The target is a NifU-like protein from unclassified Verrucomicrobiota.

Target sequence: MELDELYQDLILDHFKHPRHRQELSDGEVLVDEENPTCGDHIRLTARVENGRIQDVRYDGKGCAISTASASMMAERLIGMPVAEARKLIGEFIGLIRGEKESAPADFGDLAALEGVKQYPMRVKCATMAWHAAEKALGKLGV

Starting minibinder sequence: GPPDHFLQMSDFDKLKGMSKAELEAAQAEKQKEQAEHLKYAKNPLYARQVDLYDVMLVIIHAKIKAQ

The two are predicted to dock like this:
């Protein structure tokens, strides 16, 4: 399969079948983020054990871009060391804000969302879930 | 009058197999179609269409960069 065909299939699949969009975990740190420009919102819980993200769950209301981005975020971060996750979150947000010329080689599926930077009204849609994850890690003290 | 062409999920399949030149032409076409739908975006039907065009344009961008 060509790489461009894979990216298309992945974006559409994440939009149609969001990963880890499910009932939030009781007793874990809860984050609530909103995008005031479009009314999108996300609630997120996370659990960290032994310096690694063990669980990320979220629910909320989102546009197609925010839905795909949240799904990719959760799938990528689960299992990741926290230090690596914090770096990735900052790099992704920087890419979507146009602070980088192109996605790093190790972005994998996330590189497919680079084009969002050309649509200012959708930038916050794509970054909302990543800000929620960053805040959750901050609340966990990690 | 309002556009009567509505983007559907099956329209995404038409992007498969396109060359870079075809993708660039599709990009220009979809930008133009989105601009027409945007004129009516106070109506939720057209607002949803604009959202779908954004997704398609993001995908086209990714496909062009991958080639």

All structures and binding effects described here are predicted by computer, and none has been measured in a laboratory.

What does Asp51→Asn, in the binder's third helix, do to the starting design?

Prediction: The change is predicted to be harmless. Asp51 lies against the target's Cys63 and Ala64 and hydrogen-bonds to the Ala64 backbone, whereas the neutral Asn hydrogen-bonds to the target's Arg122 instead. One polar interaction seems to substitute for another. The starting design remains the reference, the best design so far, on which each trial is built.

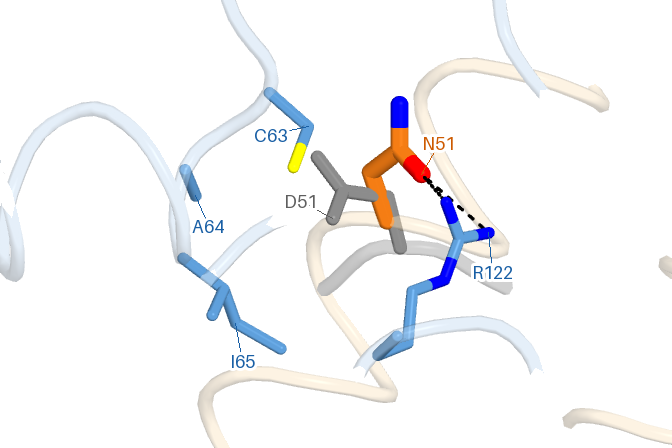
Asp51→Asn near the target's Cys63, Ala64, Ile65 and Arg122, with the old side chain in gray, the new one in orange and target residues in blue. Dashes in these pictures mark polar contacts in a single prediction; the description keeps to bonds found in a majority of the models.

How does the binder respond to Gln31→Glu in its second helix?

Prediction: Predicted affinity increases. The side chain keeps roughly its shape and gains a negative charge, but both versions only graze the target's Tyr119, so the contacts do not explain the gain. The design with Glu31 becomes the reference.

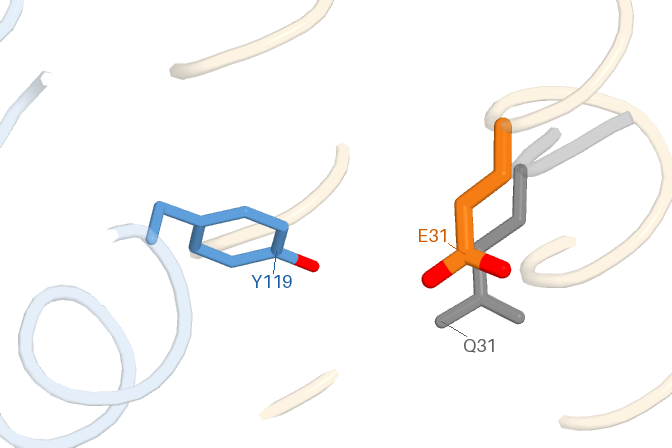
Gln31→Glu beside the target's Tyr119.

What follows from Gly17→Arg, in the loop after the binder's first helix?

Prediction: This is predicted to be harmful. The backbone of Gly17 hydrogen-bonds to the target's Glu5, and with Arg the binder can no longer be placed reliably. Glycine allows backbone angles that other residues disfavor, which this loop may need. Gly17 stays.

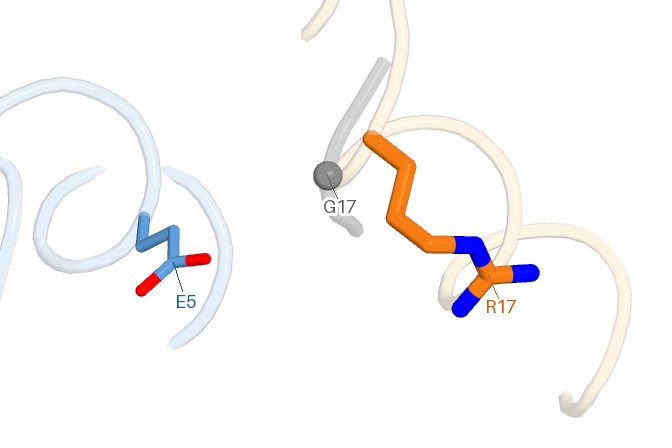
Gly17→Arg with the target's Glu5.

What is the effect of Phe12→Leu in the binder's first helix?

Prediction: Predicted affinity decreases. Both residues touch the target's Leu12 and make a backbone hydrogen bond with its Gln8. Elsewhere, the binder's Asp51 trades its hold on the target's Cys63 and Ala64 backbone for a salt bridge with Arg122, and the binder's Met9 leaves the target's Lys16 while its Val55 reaches Ile65. Losing the ring may shift how the binder sits, and Phe12 is retained.

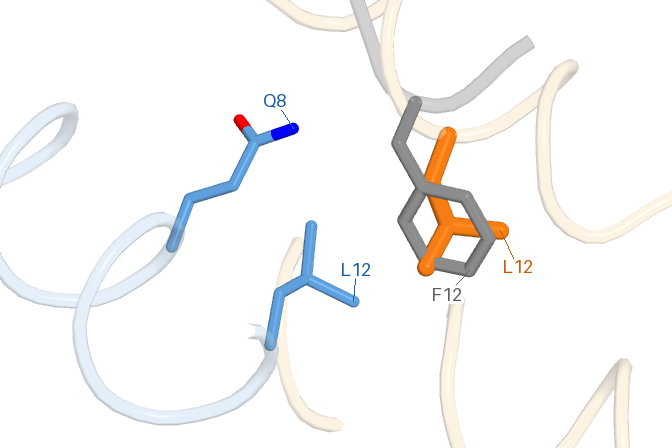
Phe12→Leu next to the target's Gln8 and Leu12.

And Phe12→Tyr, at the same position?

Prediction: Predicted affinity is about the same. Tyr preserves the interactions with the target's Gln8 and Leu12. The binder's Met9 moves from the target's Phe15 to Leu12, while the binder's Arg48 picks up Phe15. Taken with the Leu result, this suggests that an aromatic ring matters and an added hydroxyl is tolerated. The reference keeps Phe12.

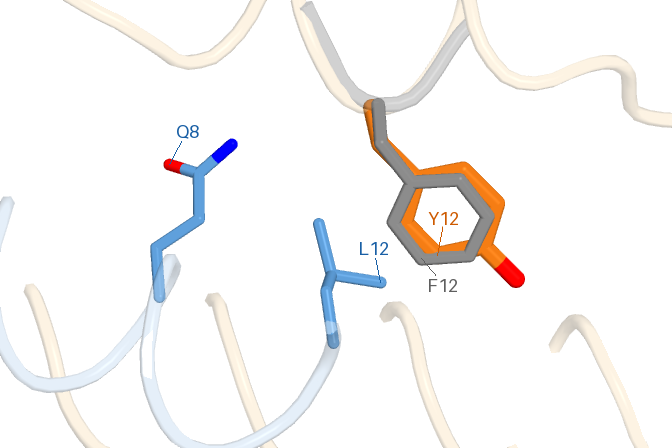
Phe12→Tyr next to the target's Gln8 and Leu12.

How does Val58→Asn, in the binder's third helix, affect binding?

Prediction: Predicted affinity decreases sharply. Val58 nestles against the target's Val116 and Tyr119, while the Asn variant has no dependable bound arrangement. Burying an amide in such nonpolar surroundings probably costs hydrogen bonds to water without replacing them. The change is discarded.

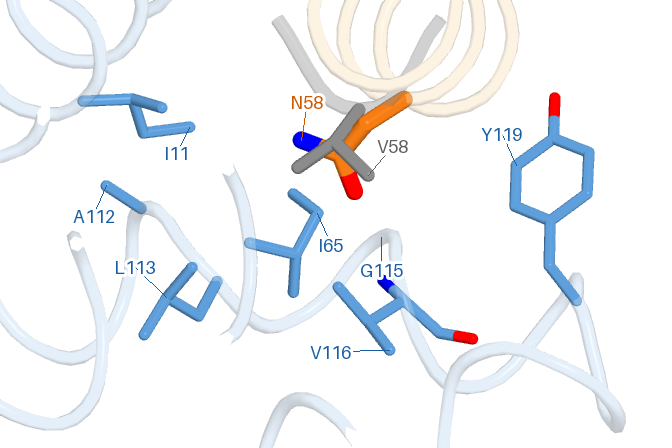
Val58→Asn among target residues including Ile65, Leu113, Val116 and Tyr119.

What happens with Gln67→Met, the binder's last residue?

Prediction: The swap is predicted to be harmless. Gln67 touches and hydrogen-bonds to the target's Asp4, which Met only brushes. A bond at a chain end, where water can readily compete, is probably worth little. The reference is unchanged.

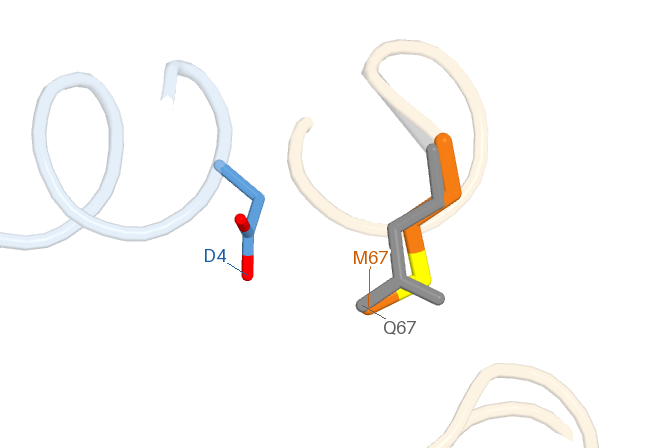
Gln67→Met by the target's Asp4.

Back in the third helix, what comes of Val58→Ala?

Prediction: It is predicted to be very harmful. In place of valine's fit against the target's Val116 and Tyr119, the binder's position becomes uncertain. Ala is nonpolar but small, and Asn is bulkier but polar, so the site appears to need both bulk and hydrophobicity. Val58 stays.

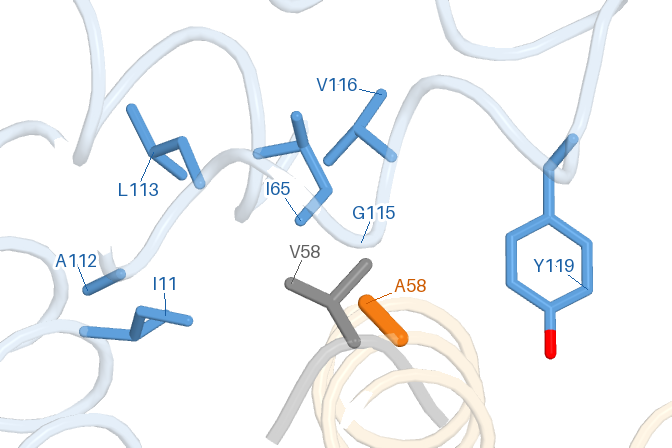
Val58→Ala among target residues including Ile65, Leu113, Val116 and Tyr119.

What does Ala62→Ser do, one turn further along that helix?

Prediction: Predicted affinity decreases. Ala62 rests on the target's Tyr7. Ser gives that up for a hydrogen bond to the backbone of the target's Ala112, and the binder's Val58 gains contact with Gly115. The new bond may not repay the cost of stripping water from a hydroxyl, and Ser is also less favorable in helices. Ala62 is kept.

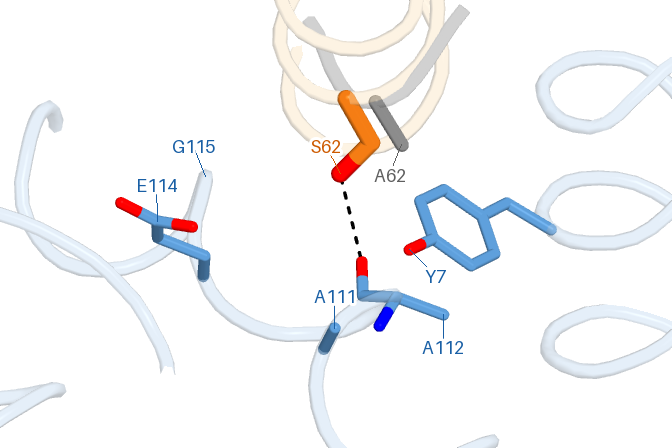
Ala62→Ser near the target's Tyr7, Ala112 and Gly115.

How does the design fare with Lys16→Leu, in the loop after its first helix?

Prediction: The change is predicted to be harmful. Lys16 runs along the target's Glu5 and Gln8 and forms a salt bridge with Asp9. With Leu, the modelled complex is unreliable. This acidic patch likely needs a positive partner, so the reference retains Lys16.

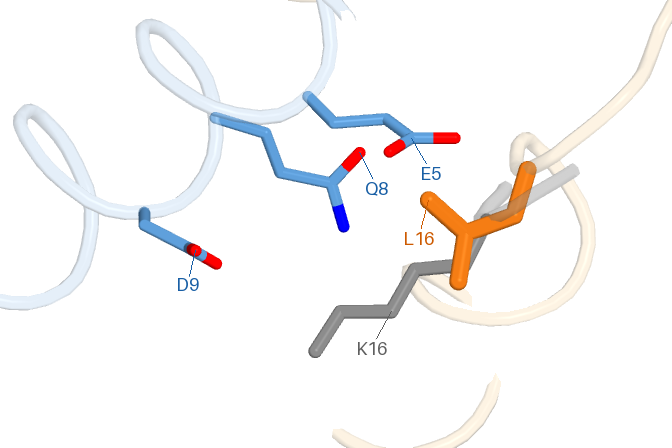
Lys16→Leu facing the target's Glu5, Gln8 and Asp9.

What about Ala66→Ile, at the end of the binder's third helix?

Prediction: Predicted affinity holds steady. Ile meets the same target residues as Ala: Leu3, Asp4 and Tyr7. Meanwhile the binder's Val58 and Ala62 lose the target's Tyr119 and Tyr7, respectively, and its Lys63 loses a salt bridge with Glu5. Any benefit of the extra bulk may be offset by easing the helix away. Ala66 remains.

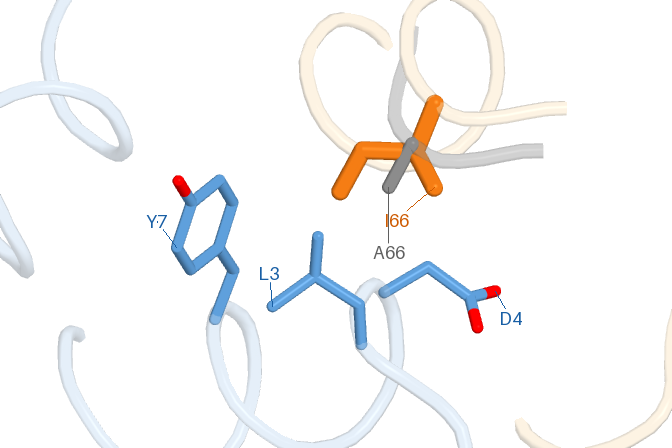
Ala66→Ile against the target's Leu3, Asp4 and Tyr7.

What is the result of Leu57→Ile, midway along the third helix?

Prediction: This is predicted to be harmless. Either isomer leans on the target's Tyr119, although with Ile the binder's neighboring Val58 no longer does. The exact branching of this hydrophobic side chain seems unimportant, and the reference keeps Leu57.

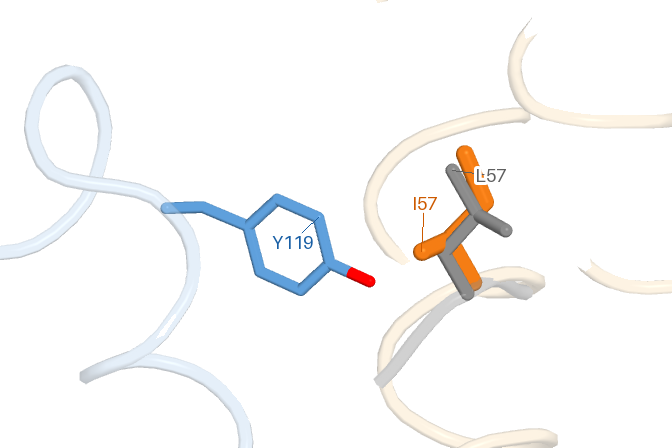
Leu57→Ile alongside the target's Tyr119.

What does Asp54→Thr, also in the third helix, bring about?

Prediction: Predicted affinity increases. Asp54 contacts the target's Ile65 and forms a salt bridge with Arg122. Thr gives up the salt bridge but still touches both residues and adds Tyr119. The binder's Val55 also reaches Ile65, and its His61 shifts its packing from the target's Gln118 to Glu114. A compact, uncharged side chain with a methyl group apparently suits this partly nonpolar site better than a carboxylate. Thr54 joins Glu31 in the reference.

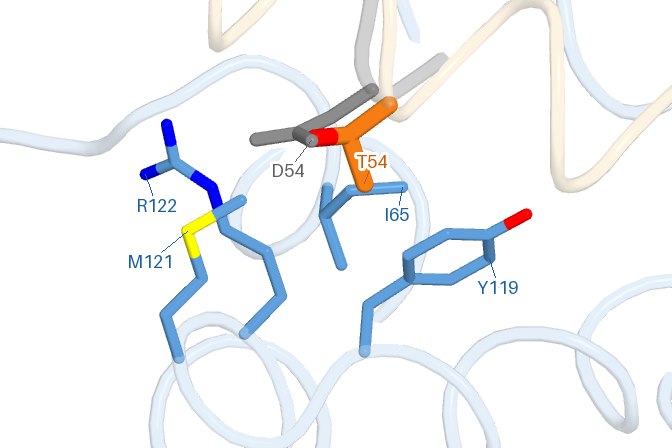
Asp54→Thr with the target's Ile65, Tyr119, Met121 and Arg122.

How does Leu15→Arg, at the end of the binder's first helix, turn out?

Prediction: It is predicted to be strongly harmful. Leu15 touches the target's Gln8, but Arg finds no lasting partner on the target. The binder's Gly17 and Glu31 lose hydrogen bonds to the target's Glu5 and Tyr119, and its Ala62 leaves Ala112, although its His61 regains packing with Gln118. Such scattered losses suggest that a charge here disturbs the binder's own shape. Leu15 stays.

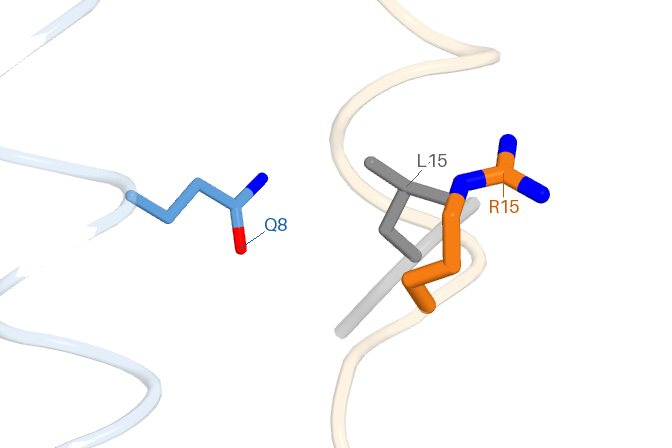
Leu15→Arg near the target's Gln8.

What happens when the third helix receives Thr54→Glu?

Prediction: Predicted affinity decreases steeply. Glu still touches the target's Tyr119 and Arg122, but loses Ile65 and forms no salt bridge. The binder's Glu31 loses its hydrogen bond to Tyr119, its Val58 slides from the target's Leu113 to Ile65, and its His61 moves from Glu114 to Gln118. As with Asp, a charge seems less suitable than Thr, and the added length may push neighbors aside. Thr54 is retained.

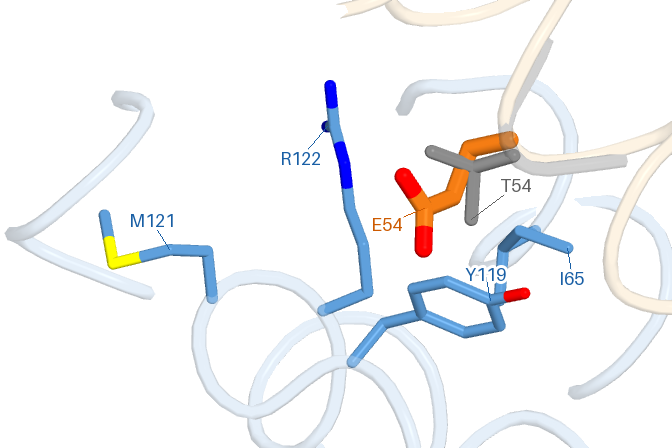
Thr54→Glu with the target's Ile65, Tyr119, Met121 and Arg122.

What does Glu31→Met do in the binder's second helix?

Prediction: A decrease in affinity is predicted. In the current reference, Glu31 hydrogen-bonds to the target's Tyr119. Met makes no persistent contact with the target, and the binder's Gln67 loses its packing against the target's Asp4. Since Gln also trails Glu, a carboxylate may be the best partner of the three for the tyrosine. Glu31 stays.

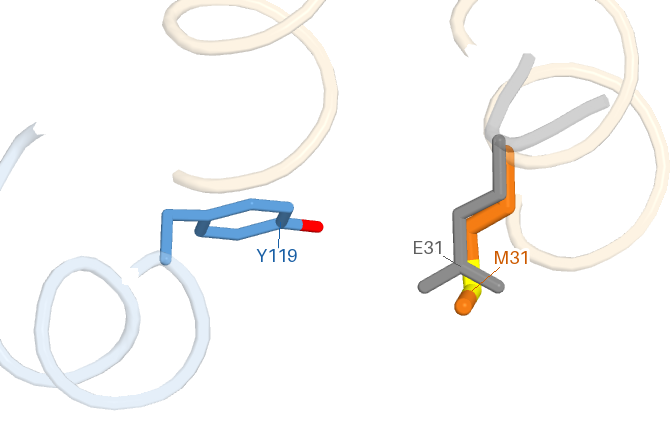
Glu31→Met beside the target's Tyr119.

How does Lys16→Arg, in the loop after the first helix, compare with the reference?

Prediction: The change is predicted to be helpful. In this reference, Lys16 lies along the target's Glu5 and Gln8 without a salt bridge. Arg keeps those contacts and forms salt bridges with both Glu5 and Asp9. Its broad guanidinium group can probably span the acids better than the amine of Lys, while Leu offers no charge at all. Arg16 is carried forward.

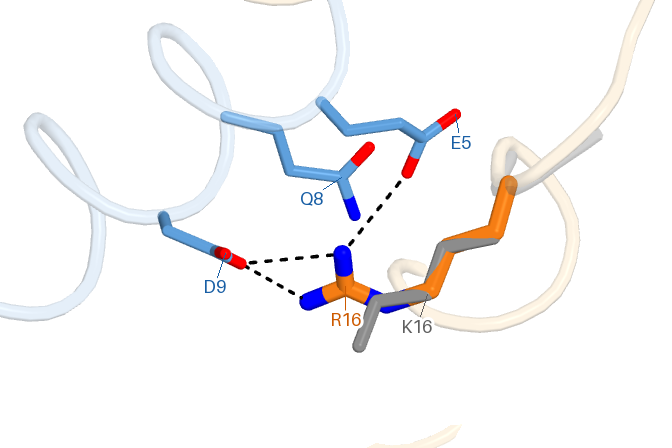
Lys16→Arg facing the target's Glu5, Gln8 and Asp9.

What is the outcome of Val55→Leu in the binder's third helix?

Prediction: Predicted affinity increases. Val55 touches the target's Ala64 and Ile65, whereas the longer Leu keeps Ala64 and reaches Phe15, which the binder's Leu52 lets go. The binder's Val58 takes over Ile65, and its Lys63 settles against the target's Gln8. Leu likely fills this hydrophobic space more fully, and it also favors a helix more than Val does. Leu55 enters the reference.

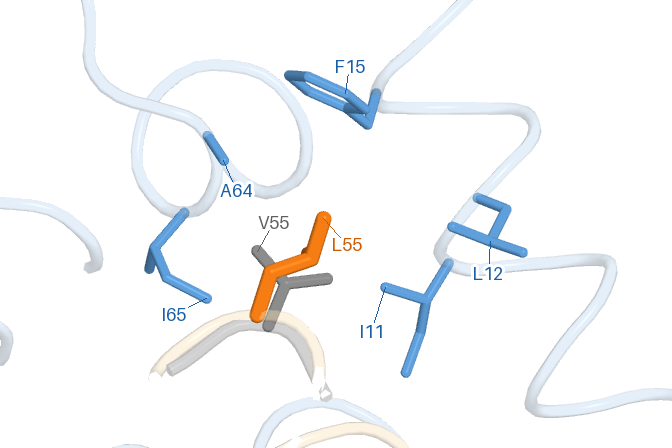
Val55→Leu among the target's Ile11, Leu12, Phe15, Ala64 and Ile65.

What follows from Leu15→Met at the end of the first helix?

Prediction: Predicted affinity is essentially unchanged. Here both Leu and Met only skim the target's Glu5 and Gln8, and elsewhere the binder's Val50 loses contact with the target's Met121. Set beside the Arg result, this suggests that the position needs a nonpolar residue, perhaps mainly to support the binder's fold. Leu15 remains.

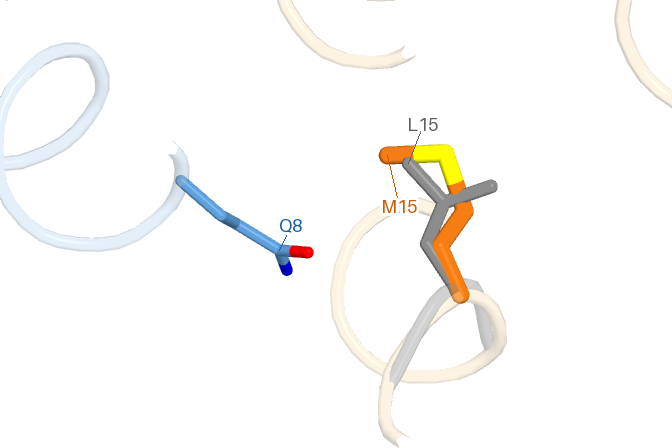
Leu15→Met near the target's Gln8.

The best design overall combines Lys16→Arg, Gln31→Glu, Asp54→Thr and Val55→Leu. Its predicted affinity is far higher than that of the starting design, and its interface is modelled with confidence.

Final sequence: GPPDHFLQMSDFDKLRGMSKAELEAAQAEKEKEQAEHLKYAKNPLYARQVDLYTLMLVIIHAKIKAQ

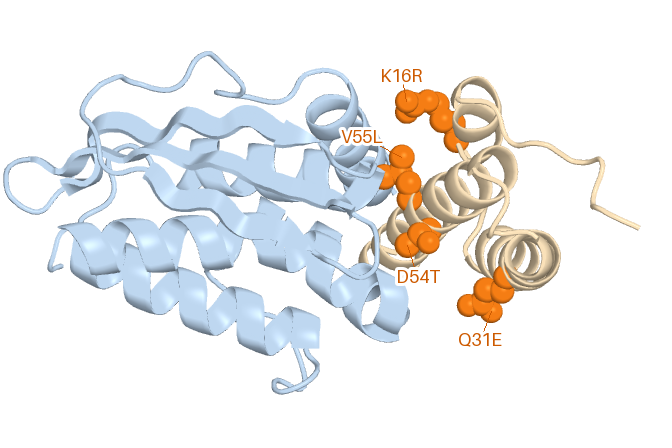
The whole final complex, with the target in pale blue, the binder in pale orange and the side chains that differ from the start as orange spheres.

For this target, the predictions favor a binder helix with a well-fitted nonpolar face. Val58 is central, meeting the target's Ile65, Leu113, Val116 and Tyr119. Around it, the binder does best with Leu at 55 to reach the target's Phe15, compact Thr at 54, and Ala at 62 against the target's Tyr7 and Ala112. The binder's Ile59 and Lys63 also contact the target's first helix, though neither was varied.

Along that target helix, the predictions favor an aromatic residue at binder position 12, a nonpolar one at 15, Arg at 16 to pair with the target's Glu5 and Asp9, and Gly at 17. Across the interface, they favor Glu at binder position 31 to hydrogen-bond to the target's Tyr119. Binder positions 51, 57, 66 and 67 tolerate the substitutions tried, with no predicted gain.

The changes to avoid in the binder, by these predictions, are a smaller or polar residue at 58, an acid at 54, Ser at 62, Arg at 15 or 17, and loss of the ring at 12 or of the charge at 16 or 31. An added hydrogen bond or salt bridge is no guarantee of higher predicted affinity: such bonds appear to pay at the target's acidic edge, while close nonpolar packing counts for more near the center.